Q: The target is a VapC family toxin from a Hymenobacter type II toxin-antitoxin system: MRHFFVDTNVLIDYLSGREPFASDAAVLFDLAFTGRVTLYAASISFSNCHYIISRQYRTLNARALLADILPWLAVTDVSADVIAQGLTSGFTDFEDALQYYSARSNPLVEAIVTRNGKDFTLANIPVMEPALAIMLA

The starting design is a 91-residue minibinder: MKEIKNFSERGREFVFGTVKKQLLRFLDEGLLKGVSADEIEEKIKEVIKNSESNEEFIESMLEFIKKFSDEEDYEEAKKEFKRFANKILNR

Predicted starting complex, target first:
Amino acid sequence: MRHFFVDTNVLIDYLSGREPFASDAAVLFDLAFTGRVTLYAASISFSNCHYIISRQYRTLNARALLADILPWLAVTDVSADVIAQGLTSGFTDFEDALQYYSARSNPLVEAIVTRNGKDFTLANIPVMEPALAIMLA
Amino acid sequence: MKEIKNFSERGREFVFGTVKKQLLRFLDEGLLKGVSADEIEEKIKEVIKNSESNEEFIESMLEFIKKFSDEEDYEEAKKEFKRFANKILNR
């Protein structure tokens, strides 16, 4: 069983259907729905997905979409310790830091799945695009 | 490769959900016009139920898309939908 953390952008790709990224995100989520992979997402990603989807994809119901995927995700919490680590980190983007440290607080998470590895150059675990995650699962 | 007529109930639900998101995005982007979200959902359910092959599913969906697209928008929507659908159906 593989244990992959998905970043906020991969979640948005799946939830919104935005191409060229949505098809790989959808296949990865189908692997989770069929028990082939365990997917992790930060609690803060839910808030950010709701904000982006509500603003940019008016025909979609952001709360309904998030409720539908919640049972299929292991949520990583953004605790005070995660916040403290993010605040002192070298990450350029603070949200990326919070995602990363929340992922690392769970010892089962073995890789970060993102369509832009530049966001996680400081990661101490593998960083891969959805296409590679699909192949490894 | 499984054809759509042989998908499980969960597999059909996956196709429904992902194709619905694509067509709703086309509506938001203006590639589809003059059709409601409810009509889109109903059509996708009908085509999934009635299609025997993946090719038939794609062709039936493209006929629907063409009906609600301007000529210029249809060529873009067709290209995007075929690429998306082939990946979803063949995984």

How does it sit?

A: Mainly through two helices. On binder helix 1, Lys21, Gln22 and Arg25 hydrogen-bond to the target backbone at Tyr14 and Gly17, while Leu24 and Asp28 hold the target's Thr59 loop. On helix 4, Phe84 rests on target Ser23 and Lys87 forms a salt bridge with target Asp24. All structures and effects here come from computer prediction, not measurement.

Q: Which direction does predicted binding move with p.Gln22Arg/p.Leu24Tyr/p.Lys87Glu/p.Ile88Leu?

A: Sharply downward, with no reliable pose. Glu87 would put a negative charge beside target Asp24, and Tyr24 may crowd target Leu60, but neither is tested alone.

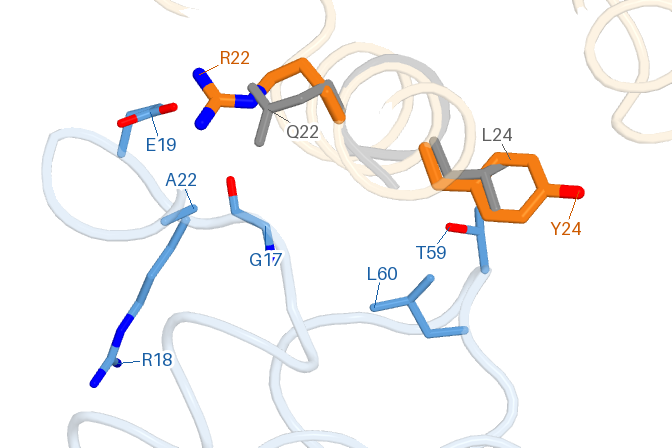
Substitutions p.Gln22Arg/p.Leu24Tyr overlaid on the earlier pose near target Gly17, Thr59 and Leu60, with old side chains gray, new ones orange and target residues blue. Dashes in these pictures mark polar contacts in a single prediction; the text counts only contacts that most of the models share.

Q: Is p.Arg25Leu worth pursuing for binding?

A: No, it is predicted to bind far worse, and its placement becomes uncertain. Arg25 bonds to the backbone of target Gly17 and lies against Arg18 and Glu19. Leucine probably lacks the reach and polar tip this loop needs.

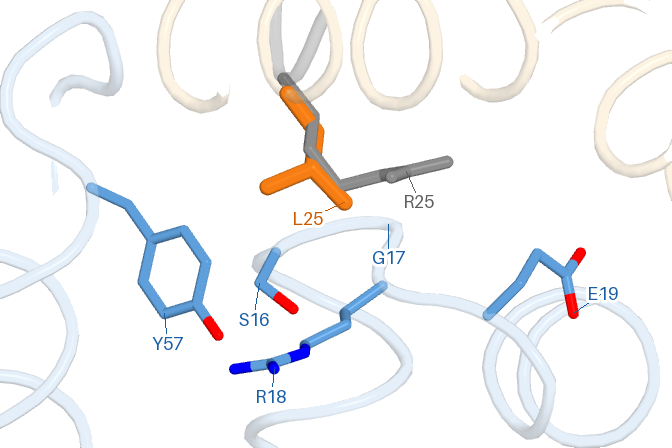
Substitution p.Arg25Leu beside target Gly17, Arg18 and Glu19.

Q: What's the modelled effect of p.Asp28Glu/p.Ser60Ala/p.Ile88Val on binding?

A: Strongly negative, leaving no dependable pose. Binder Ser60 and Ile88 contribute little contact, so suspicion falls on Asp28, which bonds to target Thr59's backbone and side chain. Glutamate keeps the charge but may overshoot.

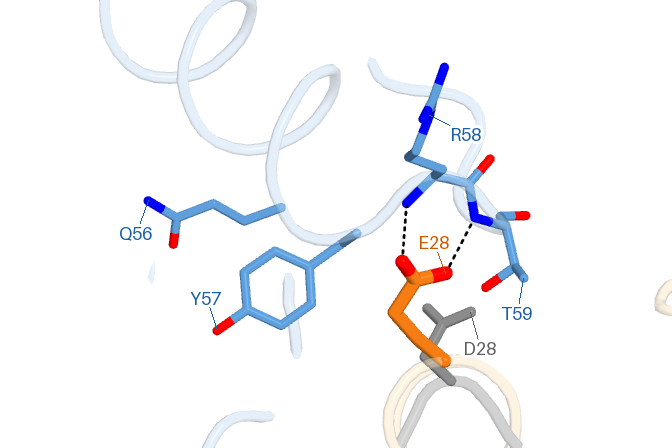
Substitution p.Asp28Glu beside target Tyr57, Arg58 and Thr59.

Q: Is p.Arg10Tyr/p.Gln22Arg/p.Leu24Phe/p.Arg91Gly a poorer binder than the running best?

A: Yes, far poorer in prediction, with no settled position. All four residues originally touch the target, including Arg10 at Trp72 and Arg91 at Val27, so the cause is unresolved.

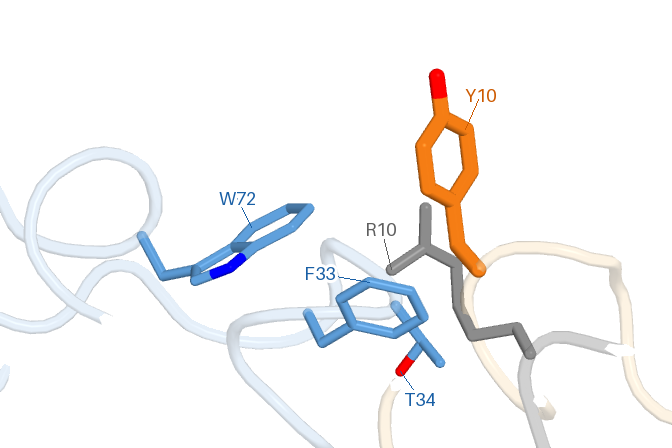
Substitution p.Arg10Tyr near target Phe33 and Trp72.

Q: Is predicted binding diminished with p.Arg25Ala/p.Phe84Trp/p.Arg91Ile?

A: Yes, greatly, and no trustworthy pose emerges. Alanine cannot make Arg25's bond to target Gly17, which fits the leucine result, though the other substitutions may contribute.

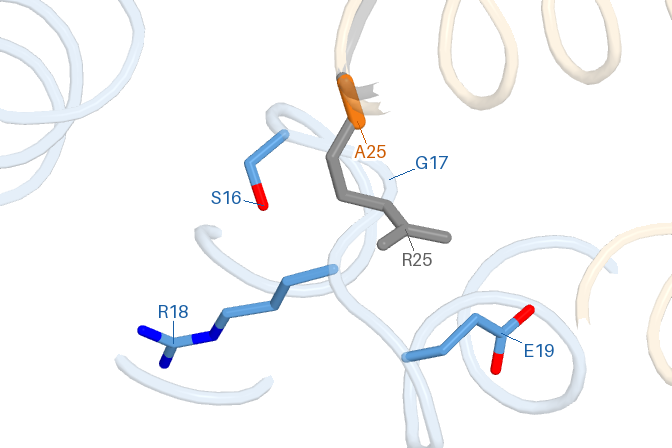
Substitution p.Arg25Ala overlaid on the earlier pose near target Gly17, Arg18 and Glu19.

Q: Which way does p.Thr18Asn move predicted binding?

A: Upward, making this the running best. Thr18 grazes target Ala26, and Asn18 also brushes Tyr14. Binder Phe14 gains contact with target Phe33, and Phe84 with Ala22, while Arg25 leaves Glu19. The benefit may come from the helices settling differently.

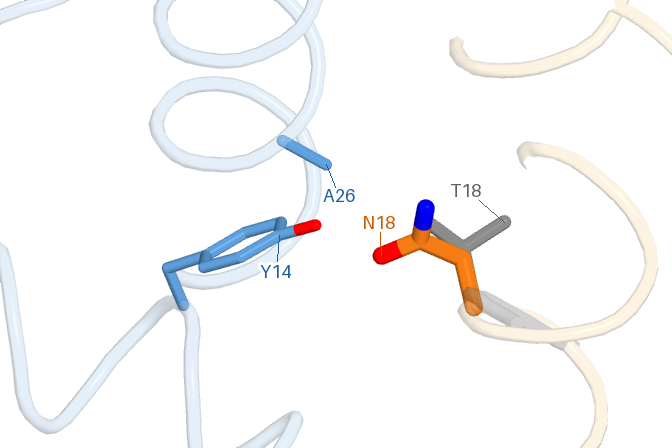
Substitution p.Thr18Asn beside target Tyr14 and Ala26.

Q: Is p.Glu80Pro/p.Arg83Tyr/p.Lys87Glu/p.Arg91Lys worth pursuing?

A: No, expected binding is far worse, and the pose is unreliable. Glu87 cannot keep the salt bridge to target Asp24, Lys91 may alter the one to Asp30, and proline may distort helix 4. Any could be responsible.

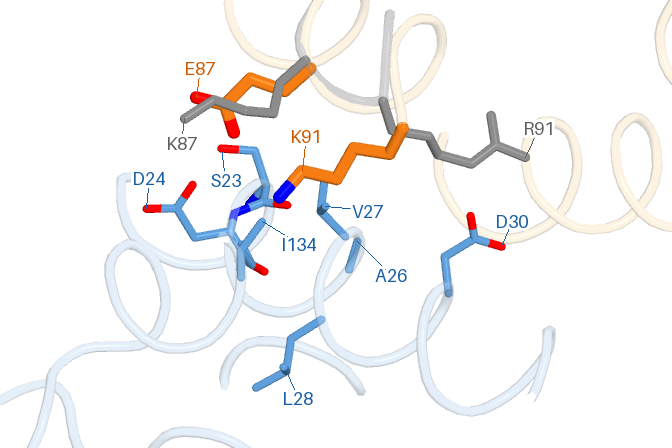
Substitutions p.Lys87Glu/p.Arg91Lys overlaid on the earlier pose near target Asp24, Val27 and Asp30.

Q: What's the computed effect of p.Arg10Lys/p.Lys21Arg/p.Phe84Leu?

A: Strongly positive, and all three enter the running best. Arg21 keeps lysine's bond to target Tyr14's backbone, adds one to its side chain, and packs against Tyr14 and Leu65 as well as Leu15. Its broad, flat tip suits both jobs. Binder Arg25 also gains target Ser16. Lys10 gives up a bond to target Phe33, and Leu84 touches less than phenylalanine does, so Arg21 is the likeliest contributor, though it is not isolated.

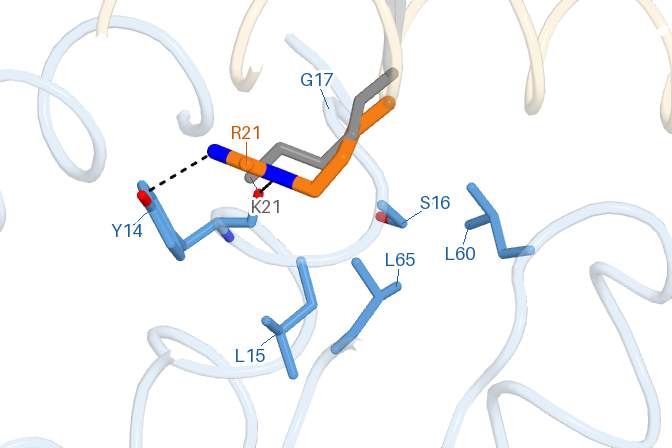
Substitution p.Lys21Arg beside target Tyr14, Leu15 and Leu65.

Q: Is p.Lys20Leu/p.Phe26Lys/p.Phe81His a poorer binder than the running best?

A: Yes, it is predicted to be much poorer. None of the original residues steadily touches the target, and Lys26 only skims target Thr59. Yet binder Gln22 and Arg25 lose bonds to target Gly17 and Ser16, respectively. The phenylalanines may support the binder's own fold.

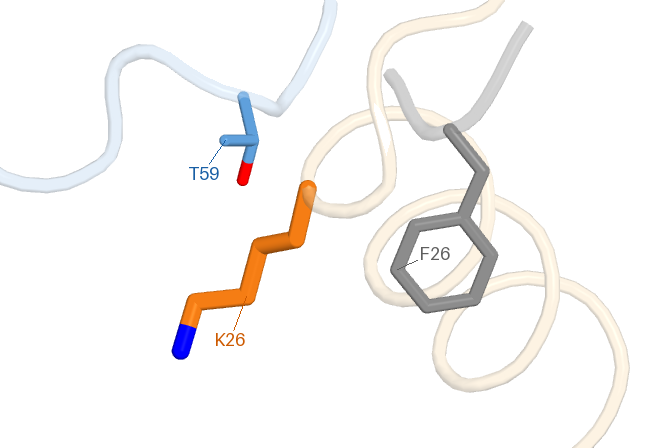
Substitution p.Phe26Lys near target Thr59, with the old binder overlaid on the new pose.

Q: Is modelled binding diminished with p.Arg25Tyr/p.Asp28His/p.Glu29Leu/p.Arg91His?

A: Yes, severely, and the binder cannot be placed with confidence. Arg25 and Asp28 bond to the backbones of two target loops, which rings probably cannot do in the same way. Arg91's salt bridge to target Asp30 is also at stake.

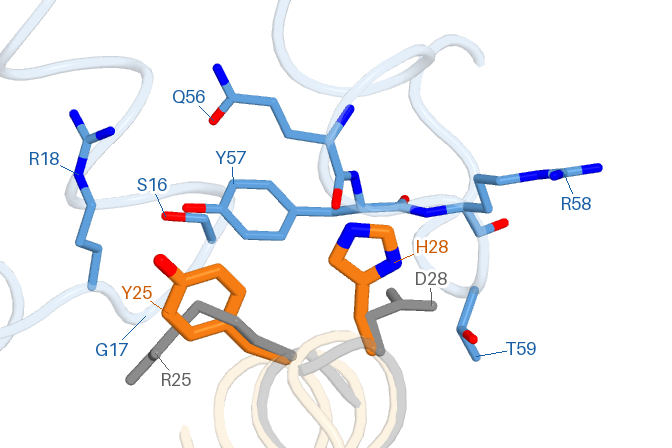
Substitutions p.Arg25Tyr/p.Asp28His overlaid on the earlier pose near target Ser16, Gly17, Arg58 and Thr59.

Q: Where does predicted binding move with p.Glu3Asn?

A: Nowhere; it stays about flat, and the running best stands. Neither residue in this binder loop steadily contacts the target.

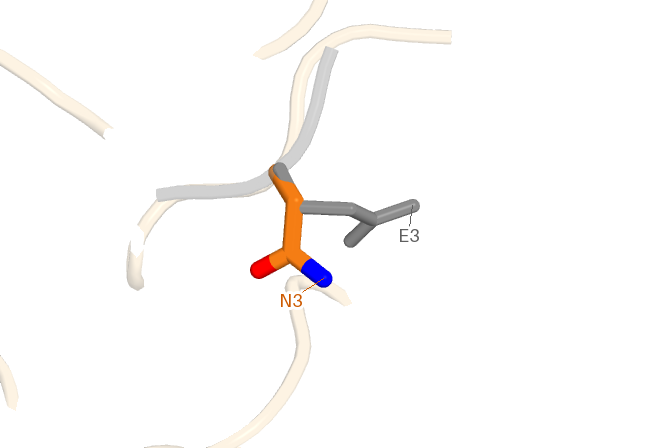
Substitution p.Glu3Asn, with no target residue close enough to draw.

Q: Is p.Asn6Asp worth pursuing?

A: Not for binding; the prediction is essentially unchanged, so it is not kept. This loop position is also off the interface, before and after.

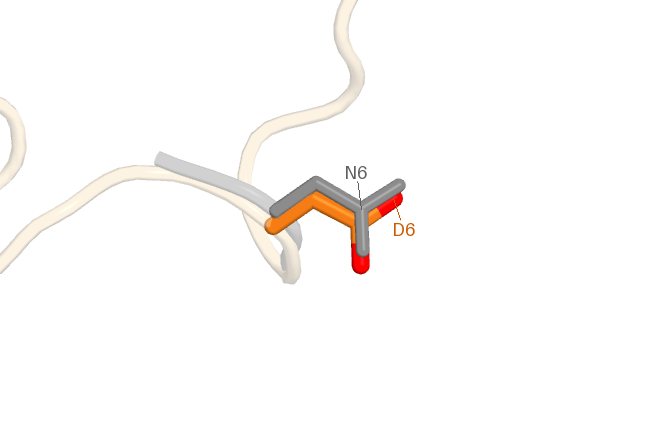
Substitution p.Asn6Asp, with no target residue within drawing range.

Q: What's the predicted effect of p.Glu80His?

A: Strongly negative. Both residues lie against target Glu19 from helix 4, but binder Gln22 loses its bond to target Gly17 and Arg25 its packing on Ser16. The ring may disturb how the binder meets that loop.

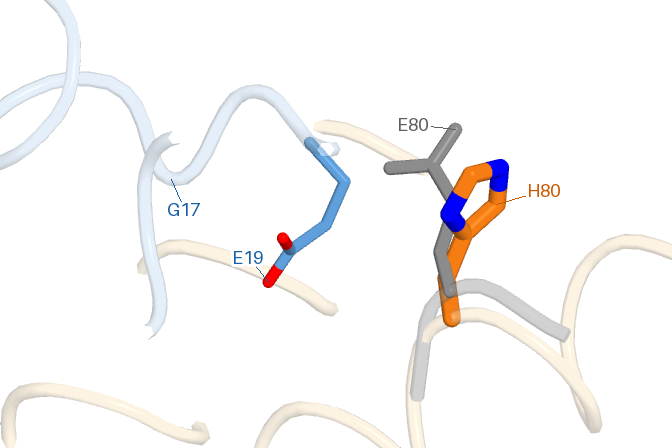
Substitution p.Glu80His beside target Gly17 and Glu19.

Q: Is p.Glu3Asn/p.Phe7Gln/p.Arg12Lys/p.Glu80Asp a poorer binder than the running best?

A: No, it is a better binder in prediction, and all four carry forward. Only Asp80 touches the target, still at Glu19. Binder Gln22 gains a hydrogen bond to that glutamate, while Arg25 loses target Ser16. The shorter acid may leave Gln22 more room, though the credit cannot be separated.

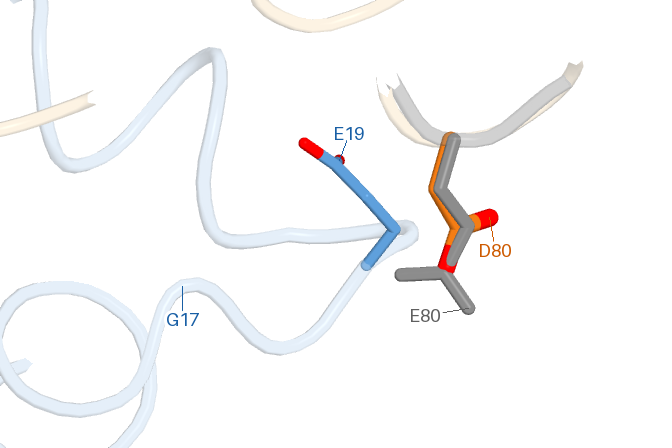
Substitution p.Glu80Asp beside target Gly17 and Glu19.

Q: Is expected binding diminished with p.Asn18His?

A: Yes, heavily. His18 presses on target Tyr14 and Ala26, which Asn18 only brushes, but binder Gln22 loses its bond to target Gly17 and Lys87 its contact with Val27. The ring probably needs more space than this site offers.

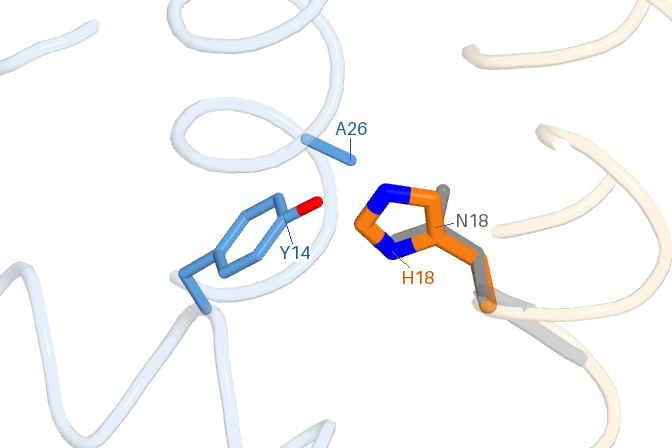
Substitution p.Asn18His beside target Tyr14 and Ala26.

Q: Which direction does predicted binding move with p.Arg21Asn/p.Asp28Leu/p.Leu84His/p.Arg91Met?

A: Far downward, without a credible pose. Asn21 is probably too short for arginine's site among target Tyr14, Leu15, Leu60 and Leu65. Leu28 has no polar side chain for target Thr59, and Met91 no charge for Asp30. These losses cannot be ranked.

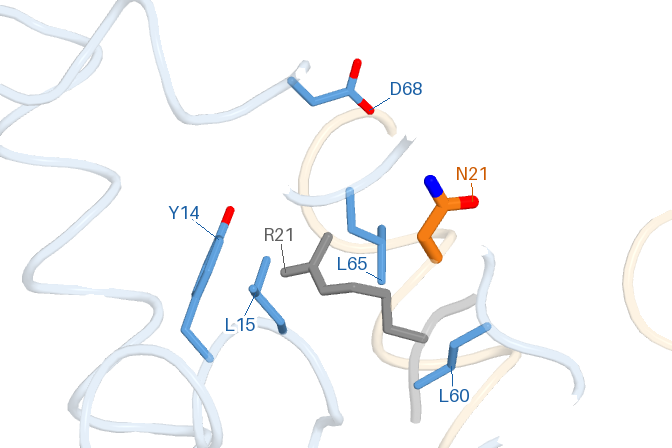
Substitution p.Arg21Asn overlaid on the earlier pose near target Tyr14, Leu15, Leu60 and Leu65.

Q: Which design is best overall?

A: The one from step 14, combining p.Glu3Asn/p.Phe7Gln/p.Arg10Lys/p.Arg12Lys/p.Thr18Asn/p.Lys21Arg/p.Glu80Asp/p.Phe84Leu. It is predicted to bind far better than the start, with a confidently modelled interface.

Its sequence is: MKNIKNQSEKGKEFVFGNVKRQLLRFLDEGLLKGVSADEIEEKIKEVIKNSESNEEFIESMLEFIKKFSDEEDYEEAKKDFKRLANKILNR

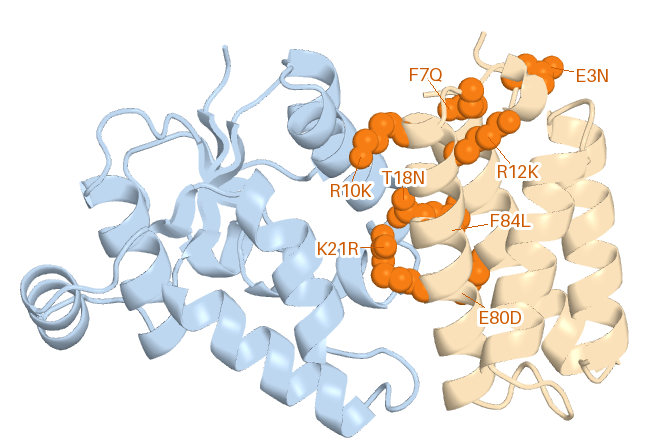
The final complex, with the target pale blue, the binder pale orange and side chains that differ from the start as orange spheres.

Q: What does this target want from a binder?

A: The predictions favor polar side chains on helix 1 that reach the target's backbone: Arg21 at Tyr14 and Leu15, Gln22 and Arg25 at Gly17, and the short Asp28 at Arg58 and Thr59. Binder Phe14 and Leu24 add hydrophobic packing at target Phe33 and Leu60. Along helix 4 and the tail, positive Arg83, Lys87 and Arg91 pair with target Glu19, Asp24 and Asp30. Compact polar residues suit binder positions 18 and 80.

The clearest things to avoid, each shown by a single substitution, are leucine at 25 and histidine at 18 or 80. Combined substitutions also caution against replacing Asp28, reversing Lys87's charge or removing Phe26 and Phe81. Three steep predicted drops share the loss of Gln22's bond to target Gly17, so that bond appears worth protecting.